User: The target is archaeal translation initiation factor 2 subunit beta.

Target sequence: MVEYEKLLERAYSMLPSKSSSGGRFEMPVVESFTQGNKTIIKNFDEISQQLRREPKELLKYLSKELAVPVTVEGGRAVLQGRFNDRFLNEKLQRYVKLCVFCKECGKADTKIVEVEKGVKMVVCEACGARFPVRV

Starting nanobody: QVQLVESGGGVVQPGRSLRLSCAASGFTPDFFEMGWYRQAPGKQRELVASIYVLIDVINYADSVKGRFTISRDNSKNTMYLQMNSLKPEDTAVYYCAKRFFTRSGGTLDYWGQGTQVTVSS

Folding the sequences together gives this model.
């Protein structure tokens, strides 16, 4: 819902921050706009960097999850279809839950490794747990 | 304006339990992190337990895993910390915190005033 995001943006301008982020997981927030029958994620490259994931991994997830073609142009993701920020953030949050946070210890110190051609695993660097990537 | 008020602290003997409450008020976005932190005298503030709301990812410090449980009551906008099998090492001021994520990157953090927990014989 766009109303909550507008209220959040107004609240940011009015409320002081008591601390900065430091070493703990910070959830990226999708910034997007629609253009005709397309949706552009403006900060796609930054999201990939924050999640420590290859843009191709995120692109593959989004294309499958949304059932539309997705391409990367100039650090932006171009989605064939009209999607709002709330919907895209929900899909990103799902990716983070399934593929970024460790299912055993709950920490986000994870990476994707390819154990065989086409077979990928999430490996937690904090506790050593391994689980398959769901795509 | 986000306000956080902790309660439930006190003085208890080792092995006993306490339940901390954090009542939150003010604007609440859909996705955020809430957590409990503690600071003992002369030590750095440390994370005790946290939850990423909406995806329900919970984290515990190793020193409290299995003894402490974080939970929420959405109808009362209240977070709890159930602290079982308390040890003298758990003595600290406990703080409730709420962390929002921004489009520009980083966070907006809000803290309560803290509640003292003292575990002594």
């Amino acid at each position: 819902m766009v109303e909550y995001e507008k209220l959040l943006e107004r609240a940011y301008s009015m409320l002081p921050s008591k601390s900065s982020s430091g070493g703990r997981f910070e959830m990226p927030v999708v910034e997007s706009f629609t253009q005709g029958n397309k949706t552009i994620i403006k900060n796609f490259d930054e999201i990939s960097q924050q999640l420590r994931r290859e843009p191709k991994e995120l692109l593959k997830y989004l294309s499958k999850e949304l059932a539309v073609p997705v391409t990367v142009e100039g650090g932006r993701a171009v989605l064939q279809g009209r999607f709002n920020d709330r919907f895209l953030n929900e899909k990103l949050q799902r990716y983070v839950k399934l593929c970024v946070f460790c299912k055993e210890c709950g920490k986000a110190d994870t990476k994707i490794v390819e154990v065989e051609k086409g077979v990928k695993m999430v490996v937690c660097e904090a506790c050593g747990a391994r689980f398959p990537v769901r795509v | 304006q986000v306000q956080l008020v902790e309660s439930g602290g006190g003085v208890v003997q080792p092995g006993r339990s306490l339940r901390l409450s954090c009542a939150a008020s003010g604007f609440t976005p859909d996705f955020f992190e809430m957590g409990w932190y503690r600071q003992a005298p002369g030590k750095q503030r440390e994370l005790v337990a946290s939850i990423y709301v909406l995806i329900d990812v919970i984290n515990y410090a190793d020193s409290v895993k299995g003894r402490f449980t974080i939970s929420r009551d959405n109808s009362k906008n209240t977070m709890y910390l159930q602290m079982n099998s308390l040890k003298p090492e758990d003595t600290a001021v406990y703080y409730c915190a709420k962390r929002f994520f921004t489009r520009s990157g980083g966070t907006l953090d809000y803290w309560g005033q803290g509640t003292q927990v003292t575990v002594s014989s």

Advisor: All structures and binding effects discussed here are model predictions, not experimental findings.

User: The first step changes the binder's T to L at position 102, R to S at 103 and G to R at 106. What happens?

Advisor: Computed binding goes down sharply, so the starting design remains the template. In CDR3, R103 rests against target V29 and forms a salt bridge with target D85, while the other two residues only graze the target. Serine cannot keep that charge pair, but the variant has no reliable pose to show the cause.

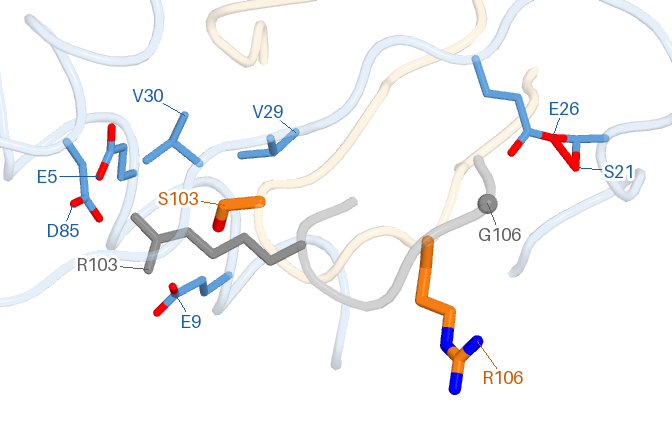
R to S at 103 and G to R at 106 are overlaid near target E26, V29 and D85, with old side chains gray, new ones orange and target residues blue. Only one of the repeated predictions is pictured each time, with dashes for its possible hydrogen bonds; the description keeps to bonds found in a majority of the models.

User: What about Y to V at position 52, R to L at 103 and D to E at 109?

Advisor: This comes out behind in the prediction. In CDR2, Y52 hydrogen-bonds to the backbone of target F25 and lies against target F25 and F101. Valine lacks its ring and hydroxyl, and leucine lacks R103's charge. Binder D109 has no consistent contact, so the other two mutations are likelier causes, though the new pose is uncertain.

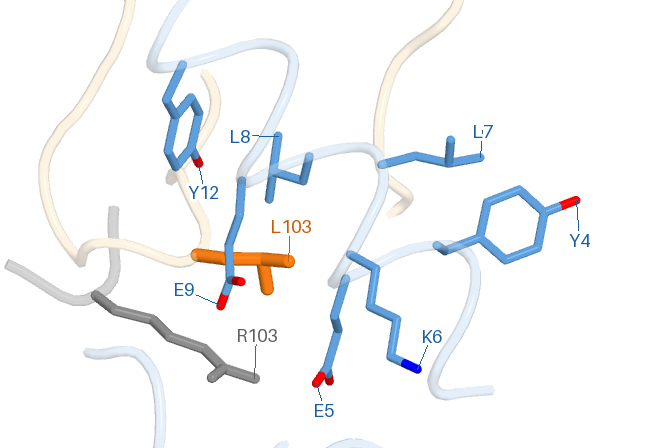
R to L at 103 is overlaid on the template pose near target Y4, L8 and Y12.

User: And G to R at position 106 alone?

Advisor: It is predicted to be very damaging. The binder's glycine only brushes target E26, and the variant cannot be placed confidently. In this version of CDR3, arginine may be too bulky or restrict the backbone.

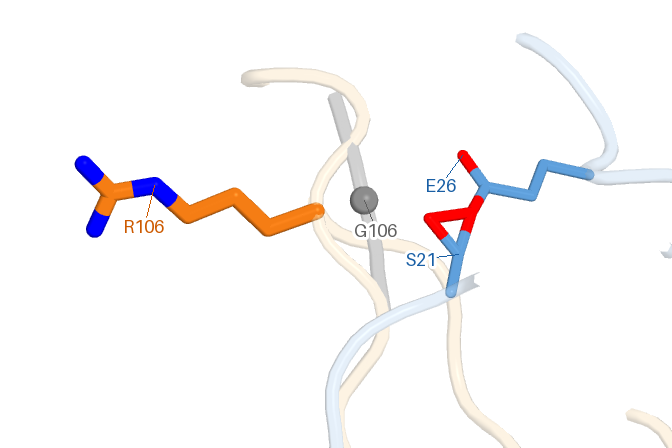
G to R at 106 is overlaid near target S21 and E26.

User: Next is L to S at position 54, with T to L at 102 and G to R at 106.

Advisor: This combination is predicted to boost binding and becomes the template. Binder positions 54 and 102 still only skim target Q93 and V29, respectively, and R106 has no steady partner. The pose shifts, giving binder D109 a salt bridge with target R24 and taking binder R103 off target V29. The accompanying mutations apparently make R106 acceptable, but no single one can be credited.

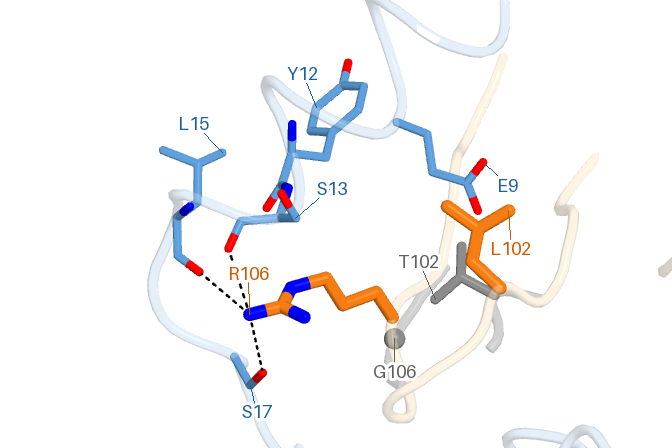
G to R at 106 and T to L at 102 appear near target Y12 and S17, with the old binder overlaid on the new pose.

User: How do F to Y at position 101 and R to S at 103 fare?

Advisor: They are predicted to diminish binding greatly. Binder F101 sits against target E26 and M27, while R103 now meets target E31 and still pairs with D85. Either the added hydroxyl or the lost charge could hurt, and there is no dependable pose to distinguish them.

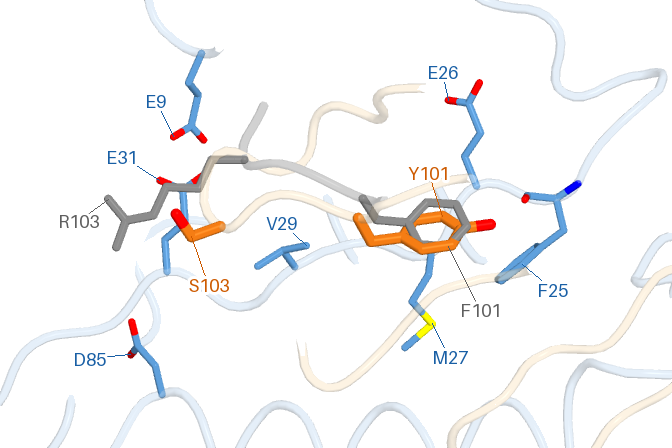
F to Y at 101 and R to S at 103 are overlaid near target E26, M27, E31 and D85.

User: What does I to T at position 58 do?

Advisor: Computed binding goes down. Both versions of this CDR2 residue lightly touch target C105 and G106. The pose moves, however: binder S54 gains a hydrogen bond to target Q93, and binder D109 loses its salt bridge with target R24. That may be a poor trade.

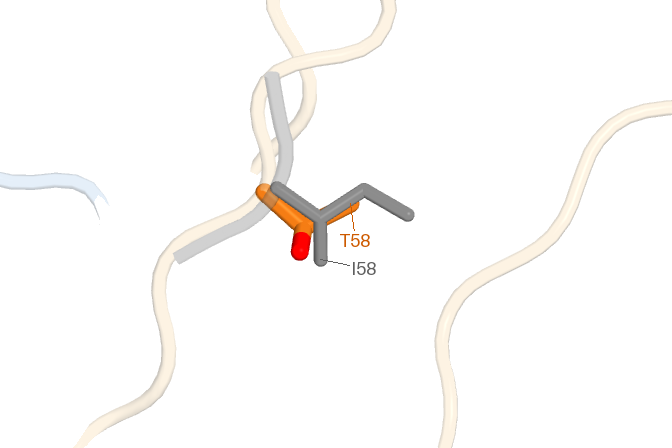
I to T at 58 is shown, with no target residue close enough to draw.

User: And L to F at position 102 with S to D at 104?

Advisor: The pair comes out far behind in the prediction. Binder L102 and S104 sit at the margins of target V29 and E31, respectively. Aspartate might repel E31, or the ring might crowd the loop, but no trustworthy pose supports either idea.

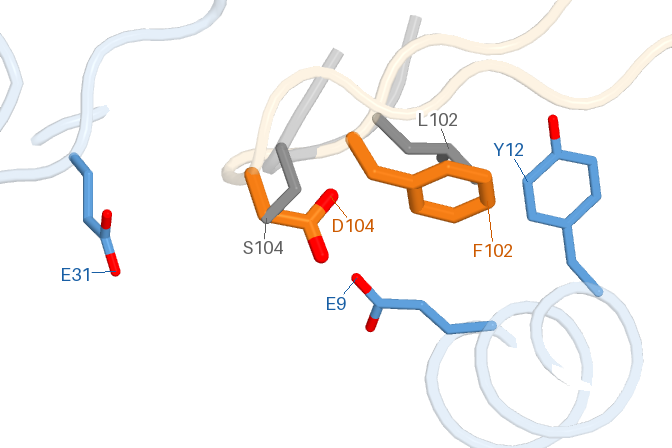
L to F at 102 and S to D at 104 appear with target E9, Y12 and E31.

User: What about S to G at position 104 and R to F at 106?

Advisor: Computed binding goes up, making this the template. The binder's G104 backbone hydrogen-bonds to target E31, which serine hardly reached. F106 lies against target Y12 and S17, where arginine had no stable contact. As the pose shifts, binder F27, L102 and L108 meet target Y4, L8 and A11, respectively. Glycine's flexibility and the new ring may together help cover this largely nonpolar helical face.

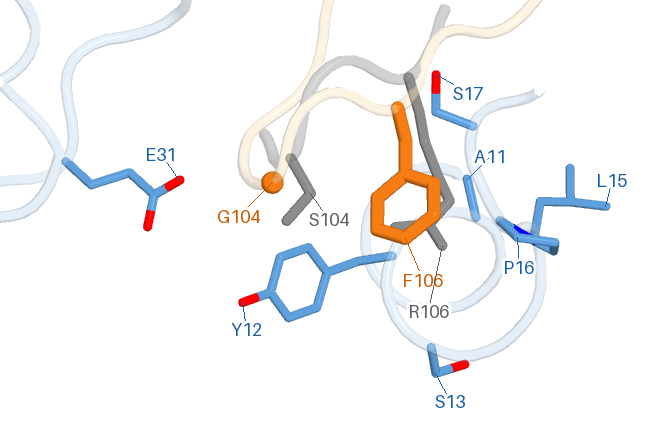
S to G at 104 and R to F at 106 appear with target Y12, S17 and E31.

User: Next come Y to L at position 52 and R to E at 99.

Advisor: These are predicted to be highly damaging, and no clear pose emerges. Binder R99 lies near the positive target R24, so glutamate might seem a better match. Yet both Y52 and R99 hydrogen-bond to the backbone of target F25, and those bonds are probably lost, along with Y52's aromatic packing.

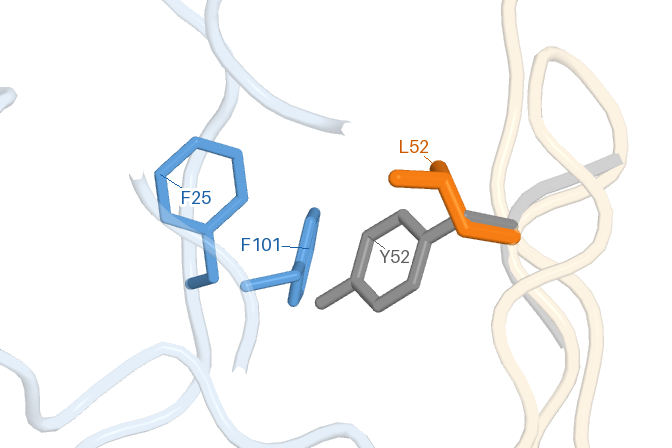
Y to L at 52 is overlaid near target F25 and F101.

User: What follows from N to T at position 59 and L to V at 108?

Advisor: Computed binding goes down steeply. Binder N59 rests on target G106, and binder L108 on target A11. Both replacements are shorter and branch next to the backbone, so they may fail to reach these small residues. The variant's pose is too uncertain to check.

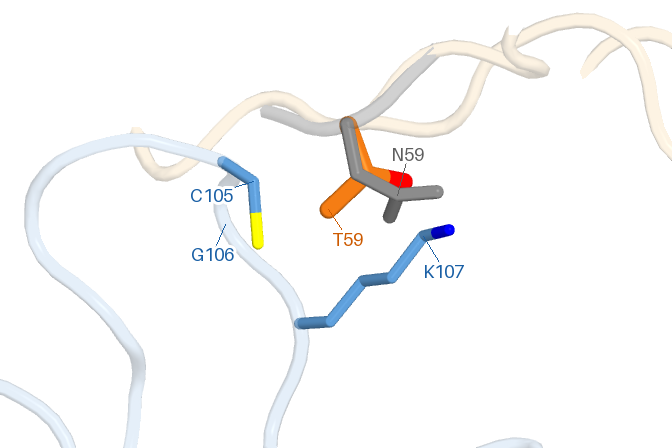
N to T at 59 is overlaid near target C105, G106 and K107.

User: And E to D at position 33, V to H at 57 and G to K at 104?

Advisor: This step is predicted to diminish binding severely, leaving the pose unresolved. In CDR1, aspartate shortens the side chain that forms a salt bridge with target R24. Histidine adds bulk and polarity where valine fits against target F101 and G106. Lysine may disturb the backbone bond to target E31. Any of these could contribute.

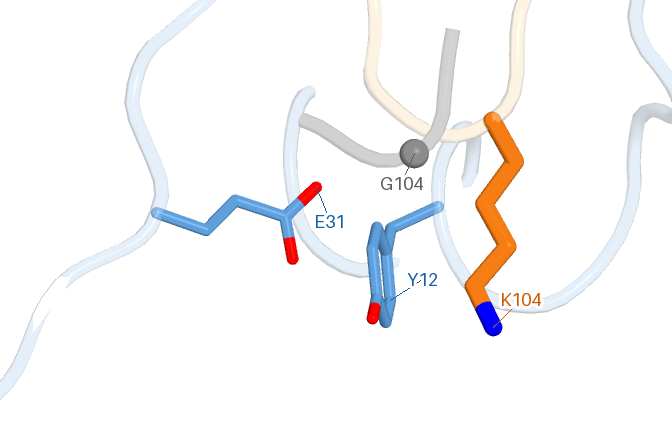
G to K at 104 is overlaid near target Y12 and E31.

User: How about E to Q at position 33 with F to Y at 101?

Advisor: The prediction puts it far behind, without a settled pose. Glutamine keeps glutamate's size but lacks the charge that pairs with target R24. Tyrosine also alters the ring beside target E26 and M27, so the loss cannot be assigned to the salt bridge alone.

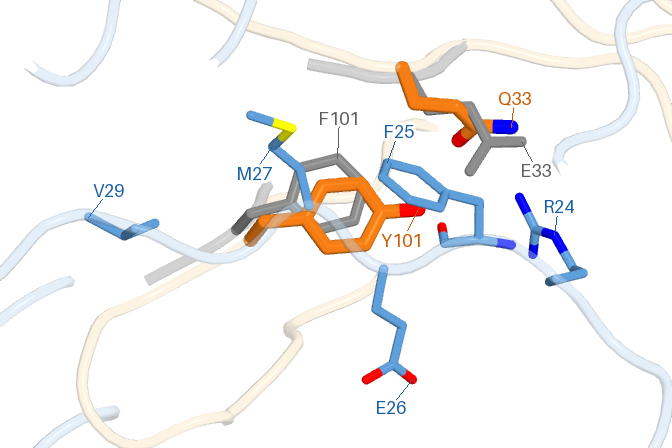
E to Q at 33 and F to Y at 101 are overlaid near target R24, E26 and M27.

User: What happens with R to W at position 99 and F to T at 106?

Advisor: Computed binding drops a long way. Tryptophan probably cannot reproduce R99's bond to the backbone of target F25, and threonine offers target Y12 and S17 much less surface than a ring. With no reliable pose, both remain inferences.

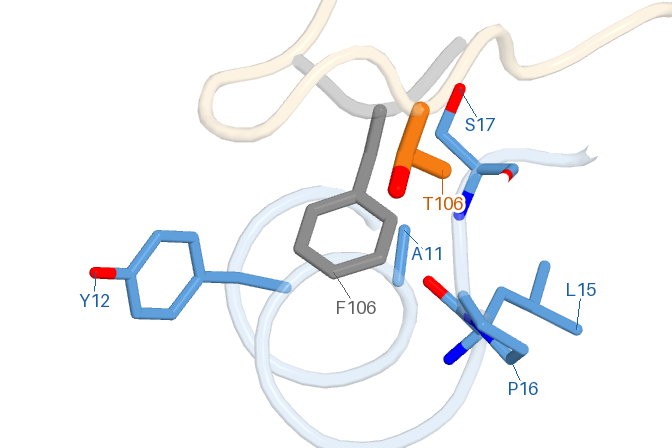
F to T at 106 is overlaid near target Y12, P16 and S17.

User: And F to V at position 100?

Advisor: This mutation is predicted to be advantageous and joins the template. Neither side chain makes lasting contact with the target. Elsewhere, binder N59 leaves target G106, hydrogen-bonds to the backbone of target C105 and settles against target K107. The benefit seems indirect, and the contacts do not explain how it reaches CDR2.

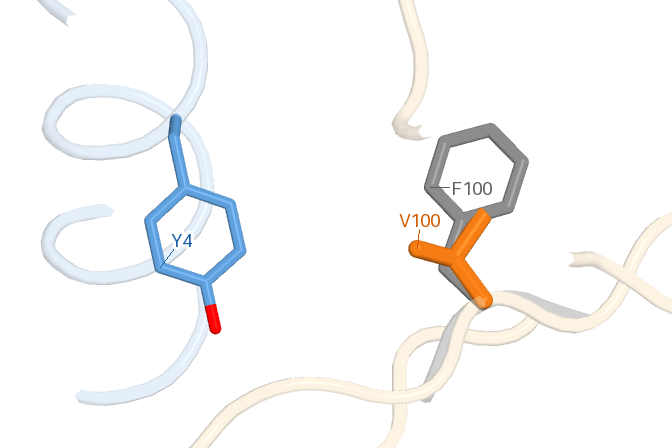
F to V at 100 appears with target Y4.

User: What does F to Y at position 101 do by itself?

Advisor: It is predicted to be very damaging. The ring still meets target E26 and M27, but binder N59 loses target C105 and K107, and binder R99 loses its bond to target F25. Binder R103 also approaches the like-charged target K42. One hydroxyl seems to unsettle the wider interface, and may have contributed to the losses in both earlier pairs containing it.

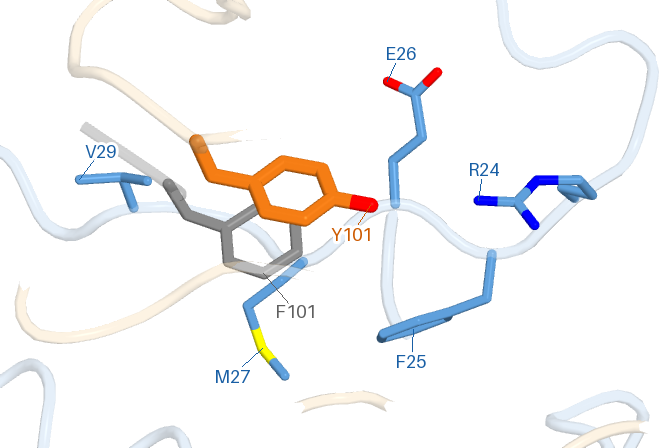
F to Y at 101 appears with target F25, E26 and M27.

User: Which design ranks best overall?

Advisor: The template with V100 does, coming out far ahead of the start in the prediction, with a moderately confident interface. It also carries S54, L102, G104 and F106.

Its sequence: QVQLVESGGGVVQPGRSLRLSCAASGFTPDFFEMGWYRQAPGKQRELVASIYVSIDVINYADSVKGRFTISRDNSKNTMYLQMNSLKPEDTAVYYCAKRVFLRGGFTLDYWGQGTQVTVSS

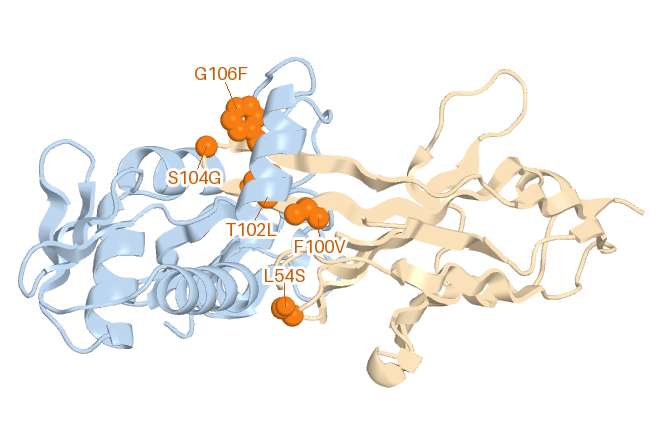
The final complex shows the target in pale blue and the binder in pale orange, with side chains that differ from the start as orange spheres.

User: So what does this target want from a binder?

Advisor: The predictions favor nonpolar coverage of the helical face running from target Y4 to Y12, supplied by binder F27, P29, L102, F106 and L108. Binder R103 also lies against this face, and a flexible glycine at 104 bonds through its backbone to target K18 and E31.

Along the target's R24 to M27 loop, they favor a binder with glutamate at 33 for the salt bridge, tyrosine at 52 and arginine at 99 for bonds to the backbone, and phenylalanine at 101 for packing. Nonpolar binder I55 and V57 cover target F101, and binder N59 reaches target C105 and K107. Valine is preferred to phenylalanine at binder position 100.

The clearest mutations to avoid are those tested alone: tyrosine at 101 and, less severely, threonine at 58. Arginine at 106 depends on its context. Replacing binder E33, Y52, R99 or R103 also looks unfavorable, though that evidence comes only from combined mutations.